Researcher: The target is an mRNA interferase from a Deltaproteobacteria bacterium. Which part of it does the binder face?

Modeller: A surface of strands, loops and helices that mixes hydrophobic and polar side chains. Everything I say about structures and binding comes from computation, not measurement.

Researcher: The target sequence is: MVIRRGQIWWVDFADRGGSEPGYRHPALVLQRDEVNASRIATVVVCVLTSNRALARAPGNTLLPRRATRLARDCVANASQLATVNKDDLDQLIATLPRDLLAKVSRGVGWFLQLES

The starting antibody Fv, numbered sequentially along each chain, is: VH: QVQLVQSGAEVKKPGSSVKVSCKASGGDIDDIILGWVRQAPGQGLEWVGSVDPSMGIINYARKFQGRVTITADKSSNIAYMELTSLRFEDTAVYYCARIVLTISPKSPFDYSEHMAVWGQGTTVTVSS VL: QSALTQPPSASGSPGQSVTISCTGTYNAFGGLNGVSWYQQHAGKVPKLMIFEVSKRPSGVPDRFSGSKSGNTASLTVSGLQAEDEADYYCSSSRLLFHVFVFGGGTKLTVL

Structure prediction before any mutation:
Amino acid sequence: MVIRRGQIWWVDFADRGGSEPGYRHPALVLQRDEVNASRIATVVVCVLTSNRALARAPGNTLLPRRATRLARDCVANASQLATVNKDDLDQLIATLPRDLLAKVSRGVGWFLQLES
Amino acid sequence: QVQLVQSGAEVKKPGSSVKVSCKASGGDIDDIILGWVRQAPGQGLEWVGSVDPSMGIINYARKFQGRVTITADKSSNIAYMELTSLRFEDTAVYYCARIVLTISPKSPFDYSEHMAVWGQGTTVTVSS
Amino acid sequence: QSALTQPPSASGSPGQSVTISCTGTYNAFGGLNGVSWYQQHAGKVPKLMIFEVSKRPSGVPDRFSGSKSGNTASLTVSGLQAEDEADYYCSSSRLLFHVFVFGGGTKLTVL
Repeated sequence: MVIRRGQIWWVDFADRGGSEPGYRHPALVLQRDEVNASRIATVVVCVLTSNRALARAPGNTLLPRRATRLARDCVANASQLATVNKDDLDQLIATLPRDLLAKVSRGVGWFLQLES
Repeated sequence: QVQLVQSGAEVKKPGSSVKVSCKASGGDIDDIILGWVRQAPGQGLEWVGSVDPSMGIINYARKFQGRVTITADKSSNIAYMELTSLRFEDTAVYYCARIVLTISPKSPFDYSEHMAVWGQGTTVTVSS
Repeated sequence: QSALTQPPSASGSPGQSVTISCTGTYNAFGGLNGVSWYQQHAGKVPKLMIFEVSKRPSGVPDRFSGSKSGNTASLTVSGLQAEDEADYYCSSSRLLFHVFVFGGGTKLTVL
């Protein structure tokens, strides 16, 4: 399986320290492809939420359902970045168009104060 | 304003199944995130599982995994929770509740989820 | 067994204040920042009283207040009235994943 930046996957999130098994949720791969192609066991993802009200939060990006192939529009939530194991990526959903990926990347960069 | 109306009381034998319905009014079921919570007699509230139909997300409490199925039907505007292989300890009132995100007017980063609107409950009695 | 621990009971006389605690033992939910509180009268459905630690829904009297310090959330009922006699549950969620946990509940008795 080939993990690439801009892909949306079903991800099995583990419950850290908990008695609960992991839970399945859509997320967008933000990690660079040079790193994705390496032996690193982990990948950095951005959680997608159906809650459209969060689109107005700074750093967040509204993603039309057509671009994600999900049933409804969703929001890339810059405040929910996670490191997961590559093996936790279960099923590829879609690849985001380049212009939308750039918008998400700028929003996350703002959220993390990575550009002025 | 969303309202949730549940199916009527059920009496079931051990080893059988029950399917509880939760009909939404005042909103489309596909826009409603639903949780299912049960309460055995004299006991506390226990989360069973949740569904976000718009994204196809379904999560179950570990204790029920393998025995519970939660679905939502857009055409009827009804959500269902089915529990199989019933045991005496499954005797409880089963609630559906709408999970709502609120965002503070003070900050777009202050938000939480909670169960804002509850169905009236469905009593399921498992007896031989 | 719940990740949220409540005392099983609390009591007070009319007009007094009572505080009910909710403590996370190893809180995977980030220190209870999204805790909510539910009131349940005997034989009735639960009712949301507090969300987001301290916020009241419309129609909930301001004598109900919520707070948090460290891994402990608190519900305070001031000016205690007979109608406040009920079970009270705290709850938290893993945000945006719709996974919930409830405390064991506290039976509040008005003497």

Should I expect heavy Ile33→Val + heavy Ser107→Asn to boost binding?

Modeller: No, expect essentially no change. Heavy Ile33 in CDR-H1 only grazes target Ser50, and the shorter valine makes no lasting contact. Heavy position 107 in CDR-H3 has no steady partner with either side chain, so little is at stake.

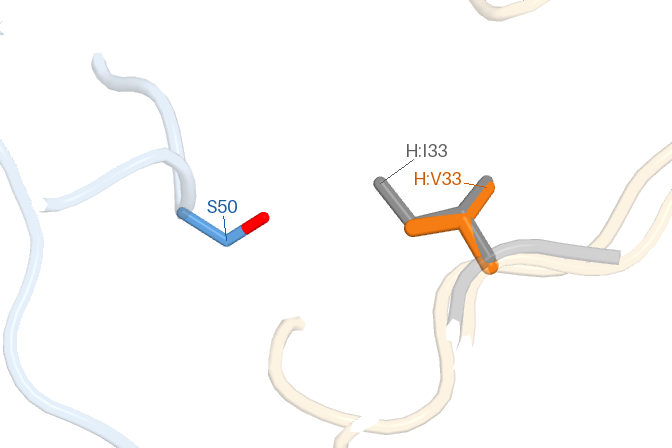
Heavy Ile33→Val near target Ser50, with the old side chain gray, the new one orange and target residues blue. Only one of the repeated predictions is pictured each time, with dashes for its possible hydrogen bonds; only those that persist from model to model count as bonds in the text.

Researcher: Assuming heavy Ile103→Val + light Phe97→Ile were built, would it beat the starting design?

Modeller: Probably not; it would fall far short. Heavy Ile103 in CDR-H3 rests against target Ala53 and Leu54, while light Phe97 in CDR-L3 nestles among target Phe13, Tyr23, His25 and Val47. The mutant cannot be placed reliably on the target. Both substitutions shrink hydrophobic side chains, and either could be responsible.

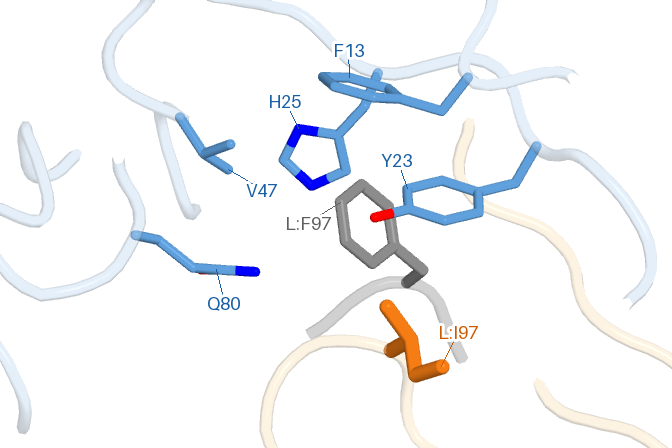
Light Phe97→Ile with target Phe13, Tyr23, His25, Val47 and Gln80.

Researcher: Does binding get worse or better with heavy Ser54→Phe?

Modeller: Much worse, most likely. The small heavy Ser54 in CDR-H2 lies against target Arg72, and with phenylalanine no dependable binding arrangement emerges. I infer that there is too little room for a ring.

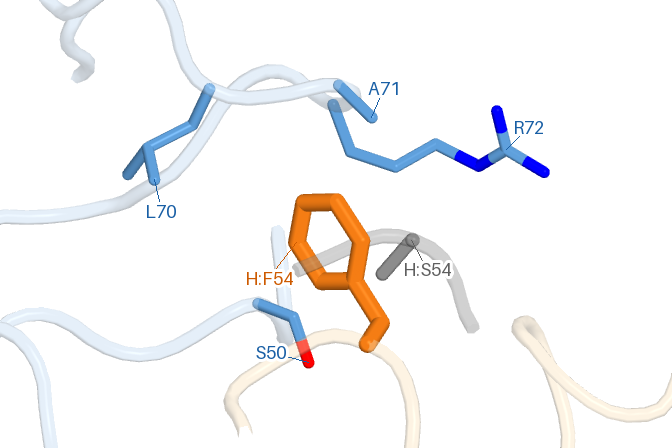
Heavy Ser54→Phe with target Ser50, Leu70, Ala71 and Arg72.

Researcher: Evaluate heavy Ser107→Asn alone against the best design so far.

Modeller: It probably matches that design, which is still the starting one. Neither side chain engages the target steadily. Light Arg94 loses its hydrogen bond to target Tyr23, at no evident cost.

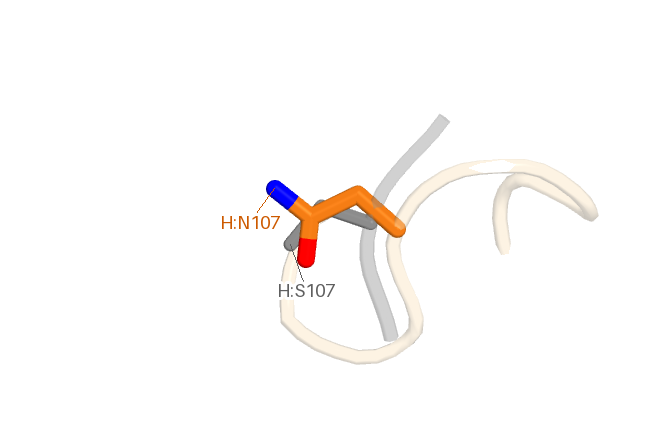
Heavy Ser107→Asn, with no target residue close enough to draw.

Researcher: Assess whether heavy Asp30→Glu damages binding.

Modeller: It doesn't; predicted binding holds steady. This CDR-H1 residue only brushes target Arg72, before and after. Glutamate keeps the negative charge, but its extra reach brings no salt bridge.

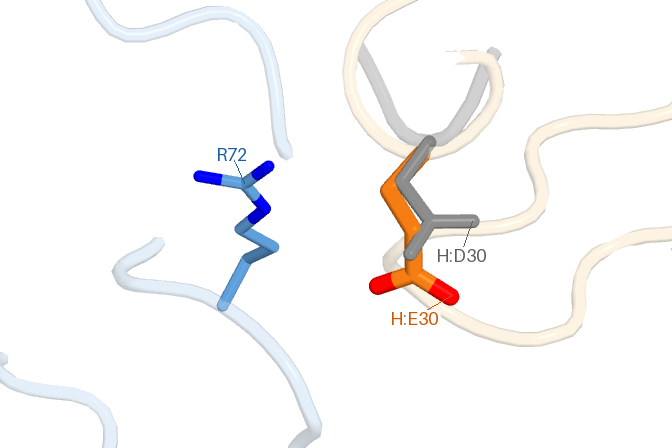
Heavy Asp30→Glu near target Arg72.

Researcher: Might heavy Asp31→Gln + light Phe97→Thr bind more poorly?

Modeller: Yes, far poorer binding is expected. Heavy Asp31 in CDR-H1 forms a salt bridge with target Arg72, which neutral glutamine cannot reproduce. Threonine is small and polar for the hydrophobic spot that light Phe97 fills. The predicted complex becomes too uncertain to read, and the two effects cannot be separated.

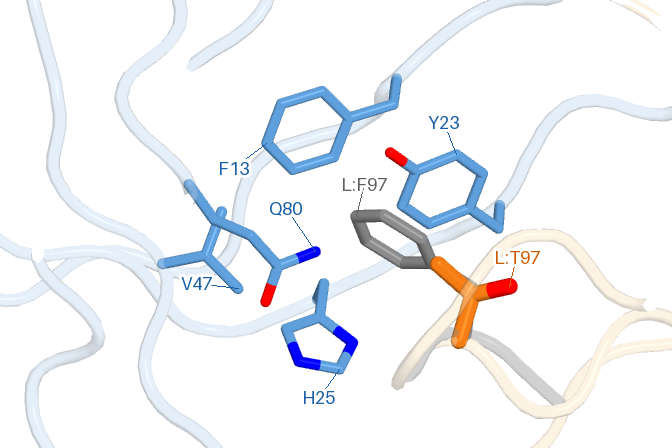
Light Phe97→Thr with target Phe13, Tyr23, His25, Val47 and Gln80.

Researcher: Should I expect light Val99→Met to strengthen binding?

Modeller: No, expect a decline. Both side chains lean on target Tyr23 from CDR-L3, but the mutant loses the hydrogen bond between the backbone of light Leu95 and target Gln80. The longer, more flexible methionine may unsettle the loop.

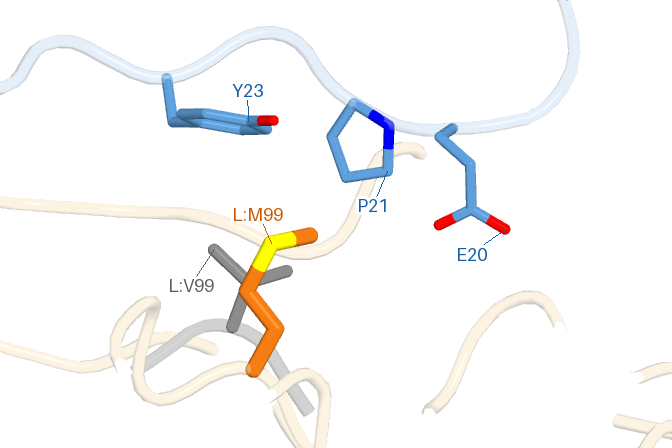
Light Val99→Met with target Glu20, Pro21 and Tyr23.

Researcher: Would heavy Asp52→Glu + heavy Asp110→Asn + light Leu95→Gly, if built, beat the best design so far?

Modeller: Most likely, yes, and it becomes the best design so far. Heavy Glu52 in CDR-H2 keeps the hydrogen bond to target Ser50. Heavy position 110 in CDR-H3 has no steady contact either way, and light Gly95 gives up the backbone bond to target Gln80.

Meanwhile, heavy Met55 shifts from target Pro26, Leu48 and Thr49 to Leu70 and Arg72, and the backbone of heavy Asp30 gains a hydrogen bond to that arginine. A closer fit around it may explain the gain, though no single substitution can take the credit.

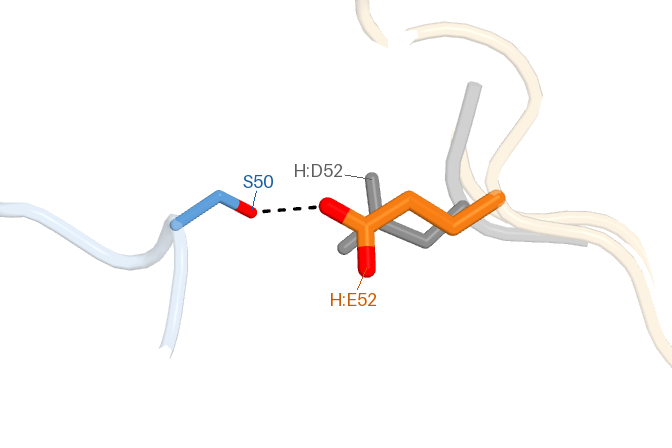
Heavy Asp52→Glu beside target Ser50.

Researcher: Is binding worse or better with heavy Phe109→Leu?

Modeller: Worse, most likely. Heavy Phe109 in CDR-H3 spans target Pro58 and Phe111, whereas leucine reaches only the phenylalanine. Flat aromatic rings pack well against proline, so hydrophobicity alone seems insufficient here.

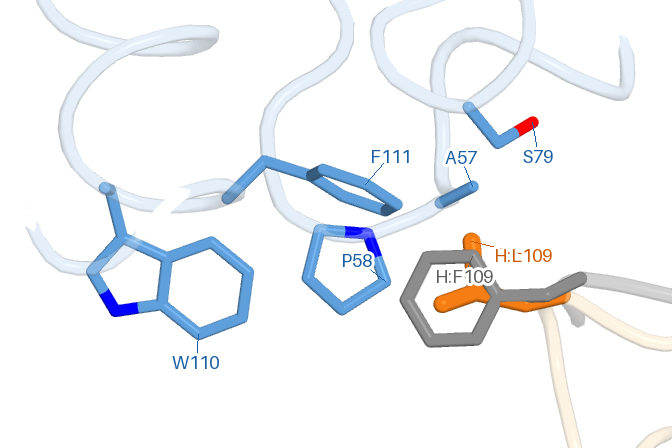
Heavy Phe109→Leu with target Ala57, Pro58, Ser79, Trp110 and Phe111.

Researcher: Evaluate how heavy Ser104→Pro compares with the best design so far.

Modeller: It probably outperforms that design, so it carries forward. The serine has no steady partner, and proline merely skims target Arg56, too little to explain the gain. Proline restricts the backbone and may hold CDR-H3 in a suitable shape.

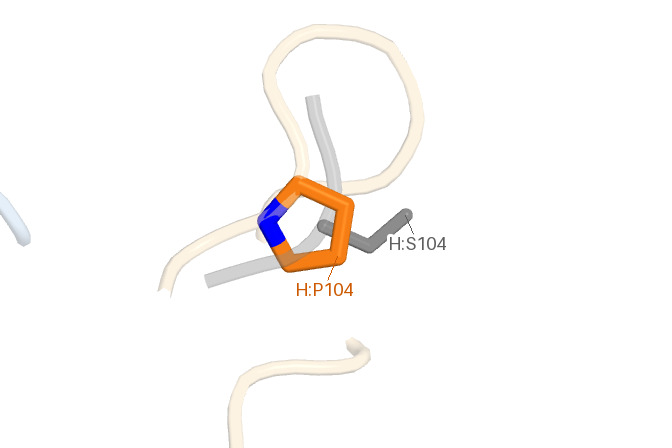
Heavy Ser104→Pro, with no target residue close enough to draw.

Researcher: Assess whether heavy Asp30→Glu + heavy Tyr111→Gly + light Phe97→Asp harms binding.

Modeller: It does; predicted binding suffers badly. Heavy Asp30 bonds to target Arg72 through its backbone. Heavy Tyr111 in CDR-H3 lies against target Leu54 and hydrogen-bonds to target Asn77, and glycine removes that whole side chain. Aspartate replaces the ring of light Phe97 with a charge beside target Phe13, His25 and Val47.

No trustworthy complex results. Heavy Asp30→Glu is neutral in the starting design, so I suspect the lost aromatics, without knowing which matters more.

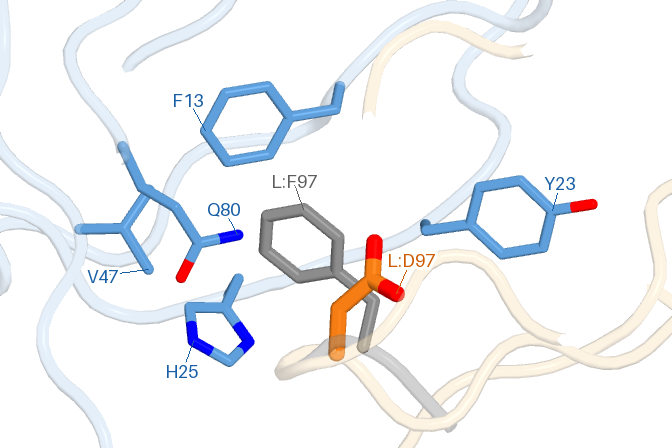
Light Phe97→Asp with target Phe13, Tyr23, His25, Val47 and Gln80.

Researcher: Might light Arg94→Ser weaken binding?

Modeller: No; binding should be similar, and the arginine stays. In the best design so far, this CDR-L3 residue only grazes target Tyr23. Serine brushes target Gln80 instead, and light Leu96 picks up contact with target Asn77. The long, charged side chain seems dispensable.

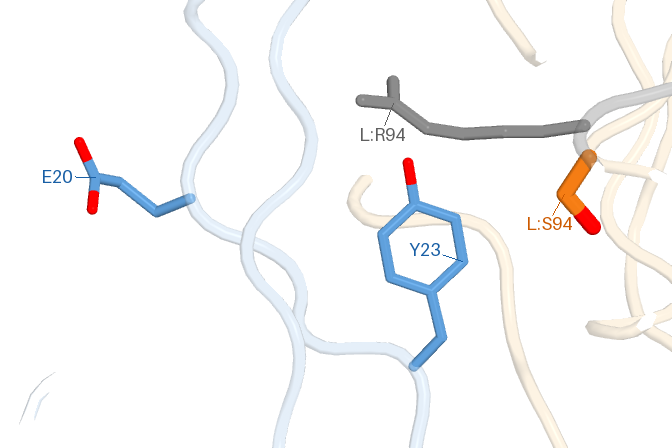
Light Arg94→Ser with target Glu20 and Tyr23.

Researcher: Should I expect a boost from heavy Ile57→Phe?

Modeller: No, a decline is likely. Both side chains meet target Trp10, His25 and Pro26 from CDR-H2, so the ring finds no new partner. Nearby, heavy Met55 trades target Cys74 for Ala71, suggesting that the added bulk disturbs the loop's fit.

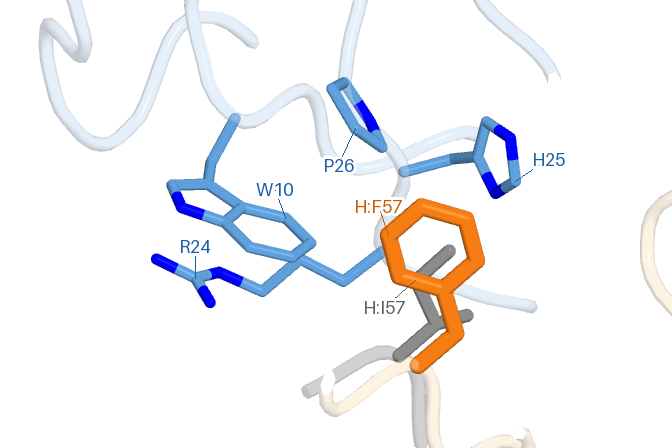
Heavy Ile57→Phe with target Trp10, Arg24, His25 and Pro26.

Researcher: Assuming heavy His114→Ile + heavy Ala116→Asp were built, would it bind better than the best design so far?

Modeller: Most likely, yes, and both substitutions are kept. Neither position, near the base of CDR-H3, touches the target steadily before or after, so contacts don't explain the result. The pair might help support the loop.

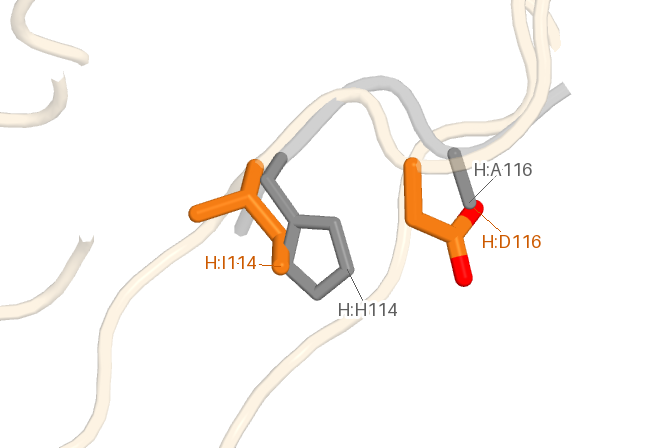
Heavy His114→Ile + heavy Ala116→Asp, with no target residue close enough to draw.

Researcher: Does binding get worse or better with heavy Asp31→Trp + light Phe29→Asn + light Leu96→Tyr?

Modeller: Far worse, most likely. Heavy Trp31 still touches target Arg72 but cannot form the salt bridge. Light position 29 in CDR-L1 has no steady contact either way. Light Tyr96 in CDR-L3 keeps the leucine's contacts with target Thr49 and Leu54 and adds Asn77. Heavy Arg62, in the framework, also loses its packing and salt bridge with target Glu20. Losing two charge pairs plausibly outweighs the added contact, though no substitution is isolated.

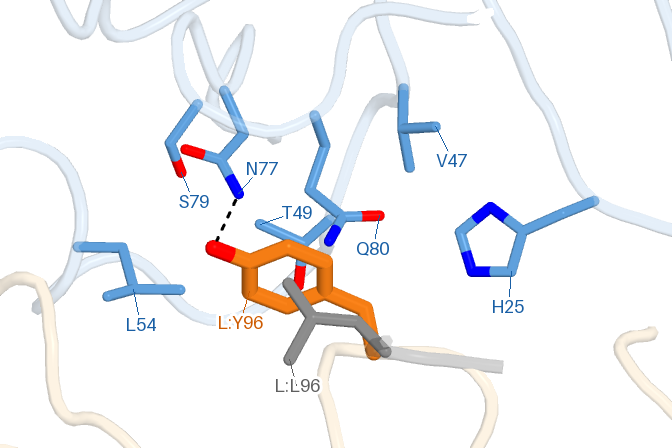
Light Leu96→Tyr with target His25, Val47, Thr49, Leu54, Asn77, Ser79 and Gln80.

Researcher: Which design is best overall?

Modeller: The one carrying heavy Asp52→Glu + heavy Ser104→Pro + heavy Asp110→Asn + heavy His114→Ile + heavy Ala116→Asp + light Leu95→Gly. It is predicted to bind far better than the starting design, with a confidently modelled interface.

Its sequence is: VH: QVQLVQSGAEVKKPGSSVKVSCKASGGDIDDIILGWVRQAPGQGLEWVGSVEPSMGIINYARKFQGRVTITADKSSNIAYMELTSLRFEDTAVYYCARIVLTIPPKSPFNYSEIMDVWGQGTTVTVSS VL: QSALTQPPSASGSPGQSVTISCTGTYNAFGGLNGVSWYQQHAGKVPKLMIFEVSKRPSGVPDRFSGSKSGNTASLTVSGLQAEDEADYYCSSSRGLFHVFVFGGGTKLTVL

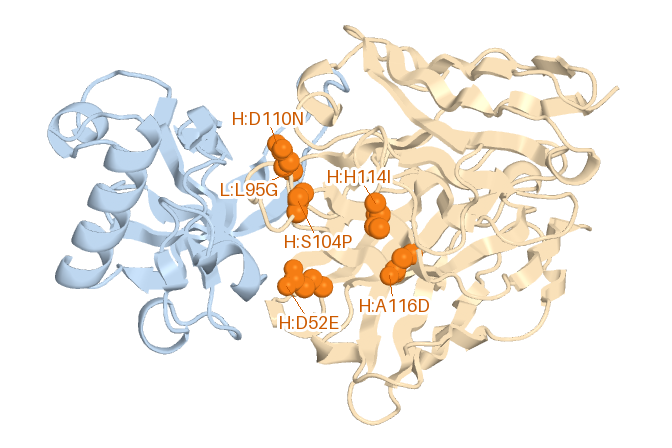
The final complex, with the target pale blue, the binder pale orange and side chains that differ from the start as orange spheres.

Researcher: What does this target want from a binder?

Modeller: The predictions favor well-fitted hydrophobic side chains: an aromatic at heavy 109 against target Pro58 and Phe111, isoleucine at heavy 57 against target Trp10, His25 and Pro26, and valine at light 99 against target Tyr23. Light Phe97 also appears central, since every mutant replacing it fares far worse, though always with other substitutions. Heavy Leu101, Ile103 and Tyr111 and light Leu96 surround target Leu54, but their separate contributions are untested.

Around target Arg72, they favor an acidic heavy Asp31 and a small heavy Ser54, with heavy Met55 packed alongside. Heavy Glu52 bonds to target Ser50, and heavy Arg62 pairs with target Glu20. CDR-H3 positions with little target contact matter too, with proline preferred at heavy 104, and heavy Ile114 and Asp116 preferred as a pair.

They argue against extra bulk at heavy 54, heavy 57 and light 99, against removing the contacting aromatic rings, and, more tentatively, against giving up the salt bridges.